Mutating a minibinder against an MmcQ/YjbR family protein

The target is a predicted DNA-binding protein of the MmcQ/YjbR family from Xanthomonadales, or possibly one domain of it.

Target sequence: MAKKASQRDLDSWLGRLPGVSTDVKWGADLCYLVRDKMFCVYCLEGEGKGSLSFKAGEDRFLELTDRPGFVPAPYLARAHWVKLDDTSVLPREELQALLRQAYDLIVAKLPKKVQKELAAG

Starting binder sequence: QELEELLDDLEDAMQEAYKQNPEKFKKFMEKNFEENGKLKVSEEEAEKDAGDFDPALGMKILKLMKQAQ

A model of the two together, with the target as the first chain:
């Protein structure tokens, strides 16, 4: 079992990605966004504390949801989001790579000009 | 494809609703939809709940959820 990912780990992994911002809603969810679109949500408090939801994409959705610890994200499964209740079930490098992929998937939905701006930064 | 555009629109609307008020959005979704997206209340009740959440955004989400079925 890997060490559970903390907010500090997420900030370190994702905060350096071009254009990433964060937003905390009512003390419950830490959202990671690029150009106002979320790609990852970390539960800060309550029953689901420490859980992570993120965009898995069409190519990886079925693979991931077949693995122990992953479920389709409530209501966003149709958009190929997954939820991971306990981040310690993955090696930290694998989790970081999945979150990088979530960022890339959201960036790919942005206008091409914006994509170029982010790549230059 | 039309389905991909529909699902992109739905995701965008849901993200906006979530950013406005996550708890209110989650309660709206939990009351009205199964996790697979199927409506679990009457259409009339869902329309009332969507309007109570946000007259424009809630109704947009309801429409897109129904179209995605």
């Amino acid at each position: 079992m890997a060490k559970k990912a903390s907010q500090r780990d997420l900030d370190s992994w994702l905060g350096r990605l071009p254009g990433v911002s964060t937003d905390v809603k009512w003390g419950a969810d830490l959202c990671y966004l690029v150009r106002d679109k979320m790609f990852c949500v970390y539960c800060l408090e309550g029953e689901g504390k420490g859980s992570l939801s993120f965009k898995a994409g069409e190519d990886r959705f079925l693979e991931l949801t077949d693995r122990p610890g992953f479920v389709p994200a409530p209501y966003l499964a149709r958009a190929h989001w997954v939820k991971l209740d306990d981040t310690s079930v993955l090696p930290r490098e694998e989790l970081q790579a999945l979150l990088r992929q979530a960022y890339d998937l959201i960036v790919a939905k942005l206008p091409k000009k914006v994509q170029k701006e982010l790549a230059a930064g | 494809q039309e389905l991909e555009e529909l699902l992109d629109d739905l995701e965008d609307a849901m993200q906006e609703a979530y950013k406005q008020n996550p708890e209110k959005f989650k309660k709206f979704m939990e009351k009205n939809f199964e996790e697979n997206g199927k409506l679990k209340v009457s259409e009339e009740e869902a329309e009332k709940d969507a309007g109570d959440f946000d007259p424009a955004l809630g109704m947009k989400i309801l429409k897109l959820m129904k179209q995605a079925q």

All structures and outcomes described here come from a model's predictions, and none has been measured in an experiment.

1. With the starting design as parent, the first mutation is binder Lys26 to His, in helix 2, where the lysine forms a salt bridge with target Asp29. The variant is predicted to bind about as well as the parent and is not kept. The histidine gives up the bridge and only grazes target Tyr75, so this ion pair seems dispensable, or is offset by small gains in packing elsewhere.

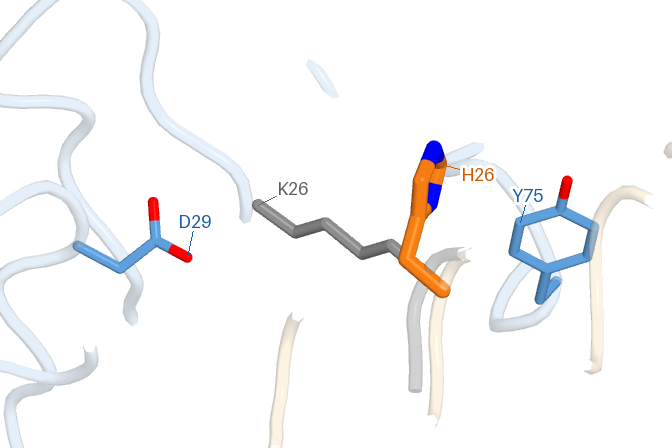
Binder Lys26 to His with target Asp29 and Tyr75, showing the old side chain in gray, the new one in orange and the target's residues in blue. Here and below, any dashes link polar atoms that lie close in one sampled model; the text goes by what most predictions agree on, which may be fewer bonds.

2. Binder Glu11 to Lys reverses a charge on helix 1. The glutamate pairs with target Lys55 and Lys109, lies against Ala79 and hydrogen-bonds to Trp81. By the model, this variant is far less likely to bind. It cannot be placed reliably on the target, plausibly because a positive charge now faces two lysines.

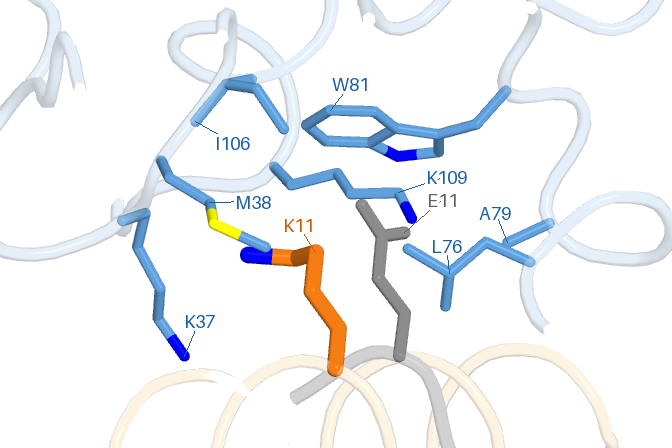
Binder Glu11 to Lys, with target residues including Ala79, Trp81 and Lys109.

3. In helix 2, binder Glu30 to Gln alters a residue that rests on target Tyr75 and hydrogen-bonds to it through the binder's backbone. Predicted binding is essentially unchanged, and the parent stays. The glutamine keeps the packing without the hydrogen bond, suggesting that neither that bond nor the charge matters much.

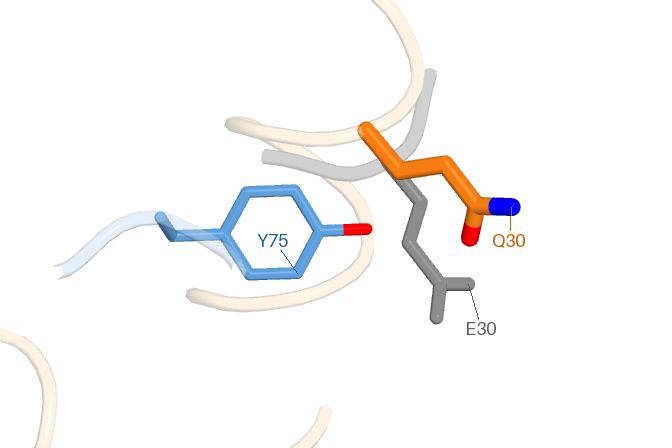
Binder Glu30 to Gln beside target Tyr75.

4. Binder Gln15 to Glu changes a helix 1 side chain that lies across target Lys37 and Met38 and hydrogen-bonds to the Met38 backbone. The result is a poorer predicted binder, with no dependable binding mode. Glutamate has nearly the same shape but cannot donate a hydrogen bond, which would matter if the partner is a backbone carbonyl.

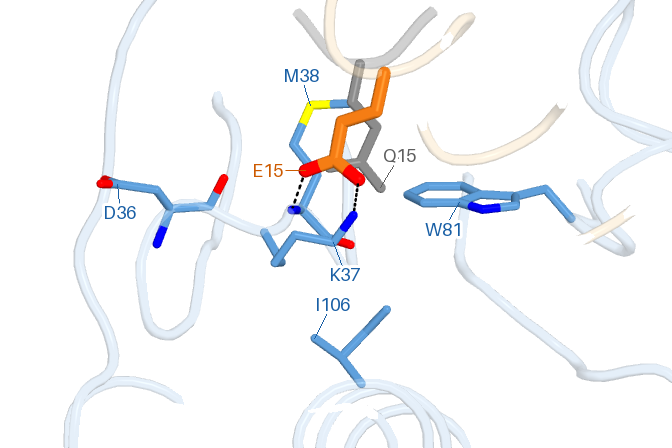
Binder Gln15 to Glu, with target Asp36, Lys37 and Met38 among the residues drawn.

5. Binder Glu35 to Pro falls in a loop, at a position with no consistent target contact. The variant is about as likely to bind as the parent, by the model, and is set aside. Proline makes no lasting contact either, and the loop apparently tolerates its restricted backbone.

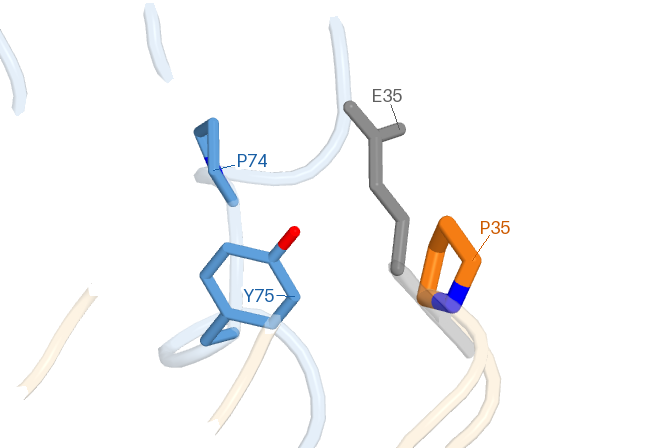
Binder Glu35 to Pro with target Pro74 and Tyr75.

6. This variant combines binder Asp12 to Glu with Glu34 to Asp. Asp12, on helix 1, bridges to target Lys37 and Lys109, while Glu34 sits in the loop without a regular partner. The pair leaves predicted binding much as it was, so neither is kept. Glu12 only brushes Lys37, and Asp34 stays clear of the target. Binder Asp8 takes over the pairing with target Lys109, which suggests that neighbouring acids can cover for one another.

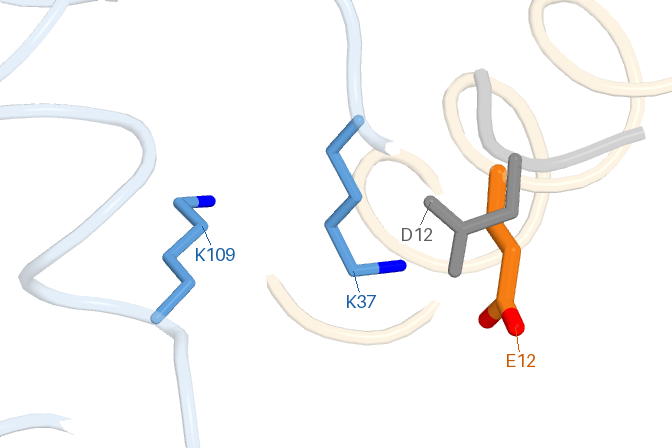
Binder Asp12 to Glu with target Lys37 and Lys109.

7. Binder Glu11 to Asp shortens the acid that reaches target Lys55, Lys109, Ala79 and Trp81. This variant is predicted to bind worse. Aspartate holds on to Lys55 and Ala79 but loses the Lys109 bridge and the bond to Trp81. It probably brings a charge into partly nonpolar surroundings with fewer partners to compensate, and it is also less suited to a helix.

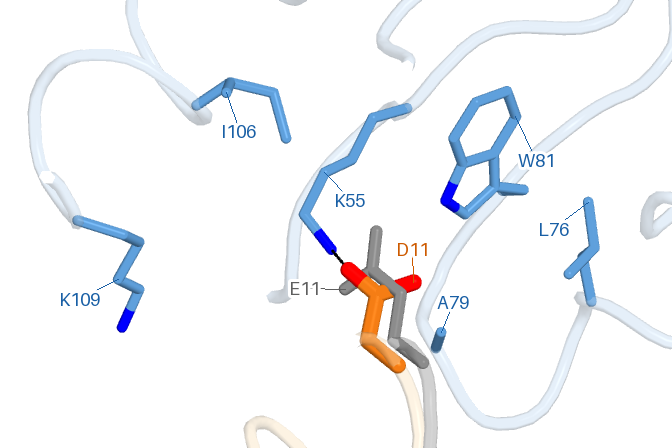
Binder Glu11 to Asp, with target residues including Lys55, Ala79, Trp81 and Lys109.

8. Binder Glu11 to Arg again replaces the partner of target Lys55, Lys109, Ala79 and Trp81. The variant is a much poorer predicted binder, and the model finds no convincing placement for it. As with lysine, a long cation is likely to be both repelled and crowded here.

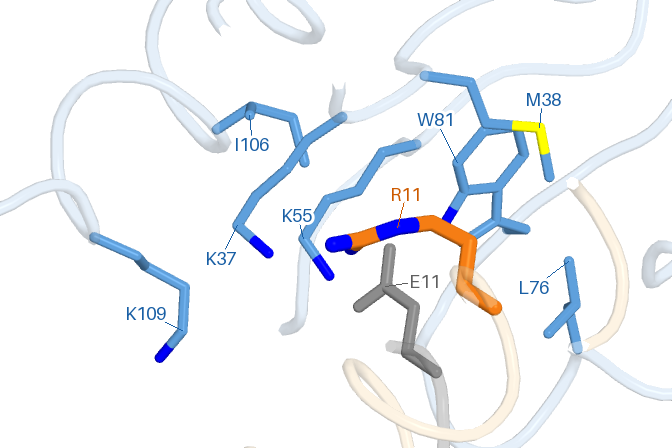
Binder Glu11 to Arg, with target residues including Lys55, Trp81 and Lys109.

9. Binder Gln15 to Ile puts a branched hydrocarbon where the amide meets target Lys37 and Met38. By the model, it is less likely to bind than the parent, and its position on the target is uncertain. Like glutamate, isoleucine has no side-chain donor for the Met38 backbone, and nonpolar bulk seems to be no substitute.

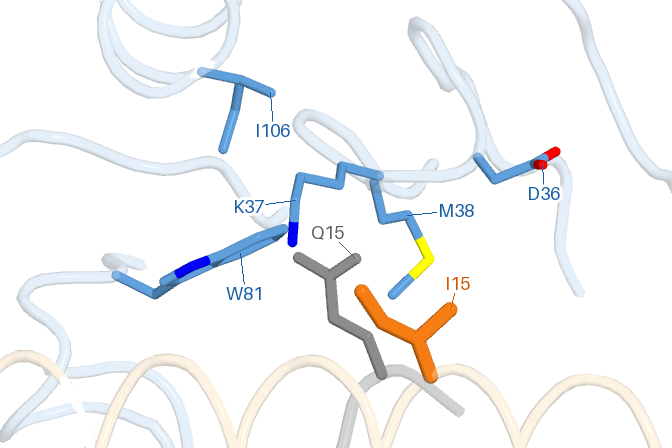
Binder Gln15 to Ile, shown with target Asp36, Lys37, Met38 and their neighbours.

10. Binder Met14 to Ile comes together with Asp49 to Asn. Met14, on helix 1, sits against target Tyr75 and Leu76, whereas Asp49, on helix 3, has no persistent contact. The variant is predicted to bind better and becomes the parent, carrying both mutations forward. Ile14 meets the same two residues and Asn49 remains off the interface, while binder Asp8 engages target Lys109 and binder Pro22 meets target Trp26. A less flexible side chain may suit the nonpolar patch, but the contributions of the two mutations cannot be separated.

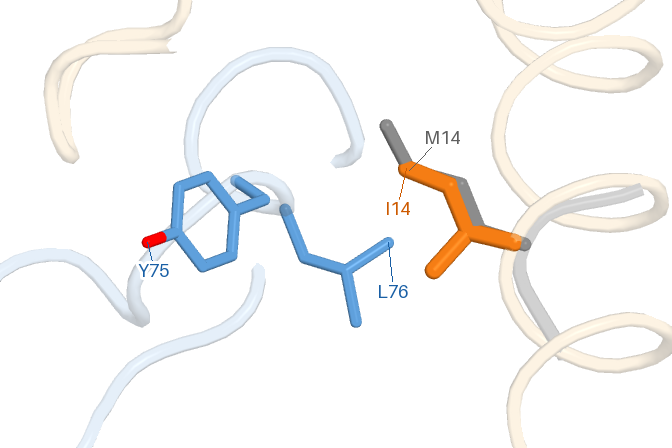
Binder Met14 to Ile with target Tyr75 and Leu76.

11. Binder Glu11 to Lys is now made on the new parent, whose glutamate still contacts target Lys55, Lys109, Ala79 and Trp81. The variant is predicted to bind far worse. Once more no reliable complex emerges, consistent with the same charge repulsion.

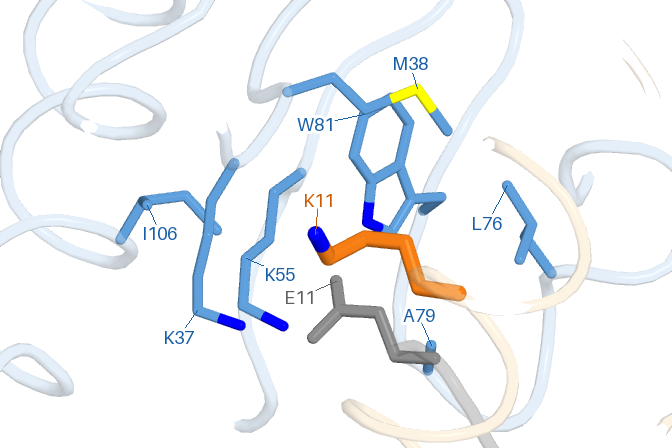
Binder Glu11 to Lys, with target residues including Lys55, Ala79 and Trp81.

12. Binder Glu11 to Val removes the carboxylate that bridges target Lys55 and Lys109 and bonds to Trp81. This is a better predicted binder, and it takes over as parent. Valine makes only light contact with target Met38, Leu76, Ala79 and Trp81, but the surrounding contacts shift. Binder Leu7 now meets target Ala79, and binder Gln15 gains target Trp26 and a hydrogen bond to the Asp36 backbone, which binder Lys19 gives up. My reading is that the site is largely nonpolar and the glutamate was merely tolerated thanks to its partners, so a small neutral side chain lets the helix settle more comfortably.

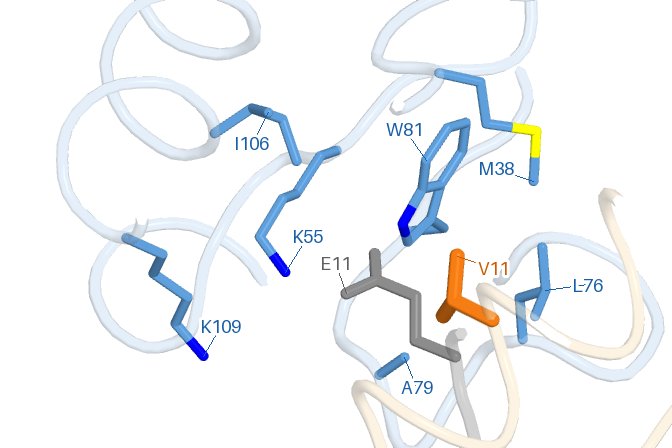
Binder Glu11 to Val, with target residues including Met38, Leu76, Ala79 and Trp81.

13. Binder Gln15 to Gly removes a side chain that now rests on target Trp26 and Met38 and hydrogen-bonds to the backbones of Asp36 and Met38. By the model, the variant is much less likely to bind. Glycine keeps only a trace of contact with Met38, and closer packing by binder Val11 does not make up for it. The lost bonds and packing probably explain this, along with glycine's tendency to loosen a helix.

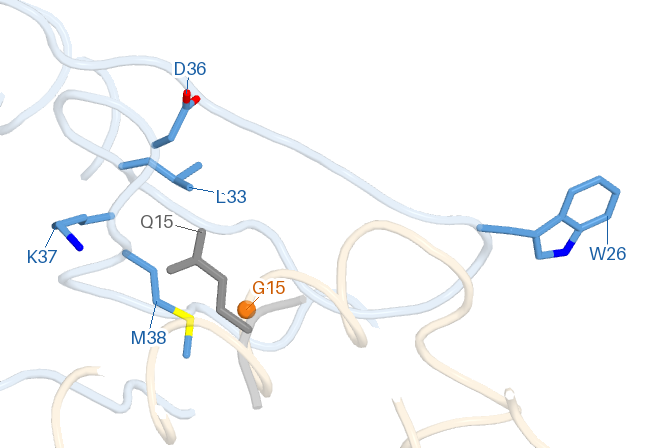
Binder Gln15 to Gly, with target residues including Trp26, Asp36 and Met38.

14. Binder Glu34 to Asp is made alone this time, at a loop residue that now just grazes target Tyr75. The variant is a poorer predicted binder. Aspartate touches Tyr75 just as lightly, but neighbouring binder Glu35 loses its packing against target Pro74. The effect may run through the shape of the loop, which could have mattered less in variant 6, when it was less engaged.

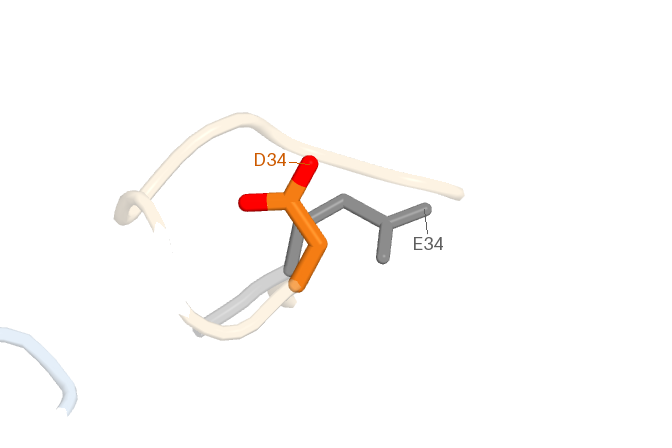
Binder Glu34 to Asp, with no target residue near enough to be drawn.

15. On helix 1, binder Tyr18 to Met replaces a ring that lies against target Trp26 and Asp29 and hydrogen-bonds to Asp29. The variant is more likely to bind, by the model, and becomes the parent. Methionine keeps only the Trp26 contact. A flexible nonpolar chain may fit the indole more easily, and the bond to Asp29 seems to have been worth little.

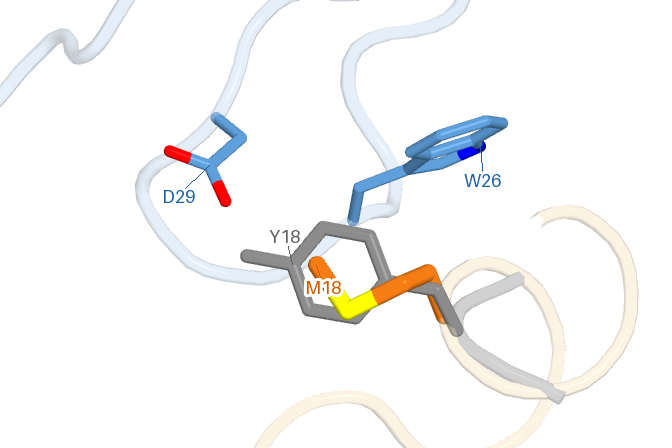
Binder Tyr18 to Met with target Trp26 and Asp29.

16. Binder Glu35 to Pro returns in a parent where this residue sits against target Pro74 and shares a main-chain hydrogen bond with target Tyr75. It is predicted to bind about equally well and is not adopted. Proline preserves both contacts, so backbone placement appears to count for more than the side chain.

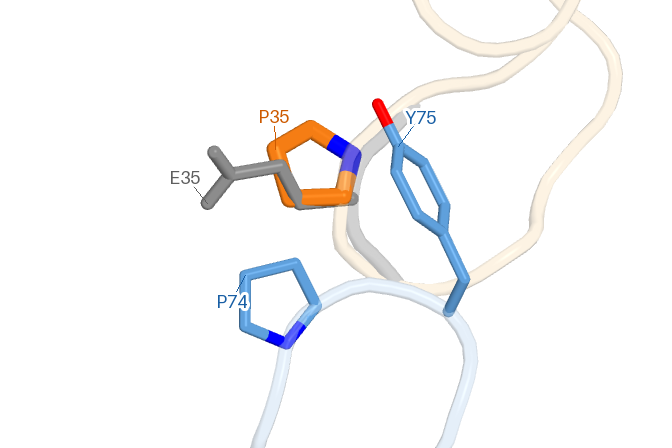
Binder Glu35 to Pro alongside target Pro74 and Tyr75.

17. Binder Phe53 to Lys changes a helix 3 residue that has no sustained contact with the target. The variant is predicted to bind worse, so the parent stands. Lysine stays off the interface too, and the contacts offer no explanation, though the phenylalanine may help support the binder's own fold.

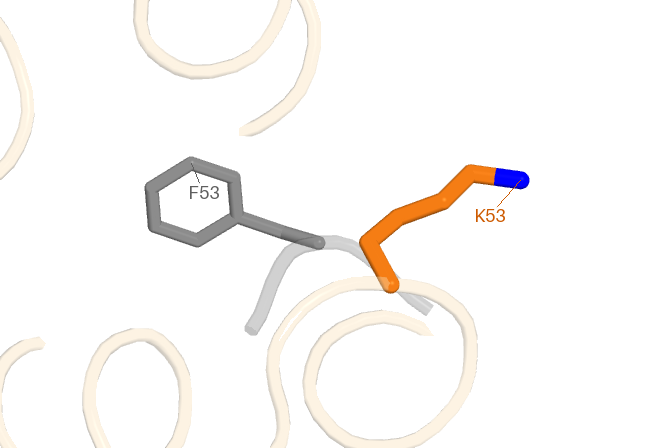
Binder Phe53 to Lys, with no target residue within drawing range.

The best design overall is variant 15, which carries Glu11 to Val, Met14 to Ile, Tyr18 to Met and Asp49 to Asn. It is a far better predicted binder than the starting design, and its interface is modelled with confidence.

Final binder sequence: QELEELLDDLVDAIQEAMKQNPEKFKKFMEKNFEENGKLKVSEEEAEKNAGDFDPALGMKILKLMKQAQ

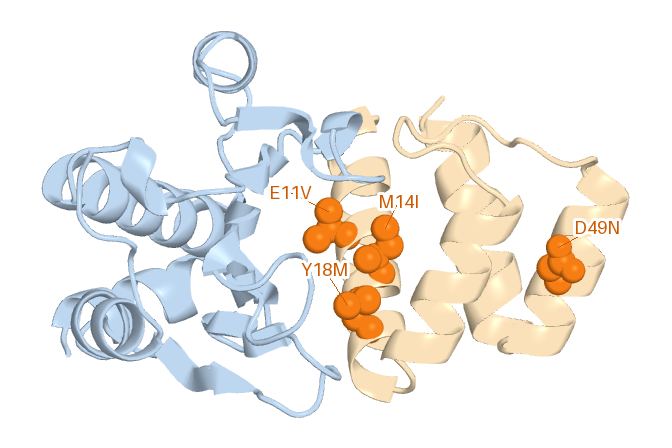
The final complex, with the target in pale blue, the binder in pale orange and the side chains that differ from the start as orange spheres.

The predictions favor a binder whose first helix presents a mostly nonpolar face around one polar anchor. That anchor is Gln15, which hydrogen-bonds to the backbone of target Asp36 and Met38 and outperforms glutamate, isoleucine and glycine. Binder position 11 does best with a small hydrophobic residue, valine, even though it makes little direct contact. Binder Leu7 covers target Arg78 and Ala79, Ile14 meets target Leu76, and Met18, Lys19 and Pro22 gather around target Trp26. Binder Met29, Phe33 and Met65 pack around target Tyr75, whose backbone pairs with binder position 35, where glutamate or proline serves.

In the modelled complex, charge sits at the margins: binder Glu4 and Asp8 pair with target Lys109, binder Asp12 with target Lys37, and binder Lys26 with target Asp29, though single bridges seem expendable. The predictions argue most strongly against a positive residue at binder position 11 and against removing the side chain at 15. They also disfavor aspartate at 11, shortening Glu34 once its loop is engaged, and lysine in place of Phe53.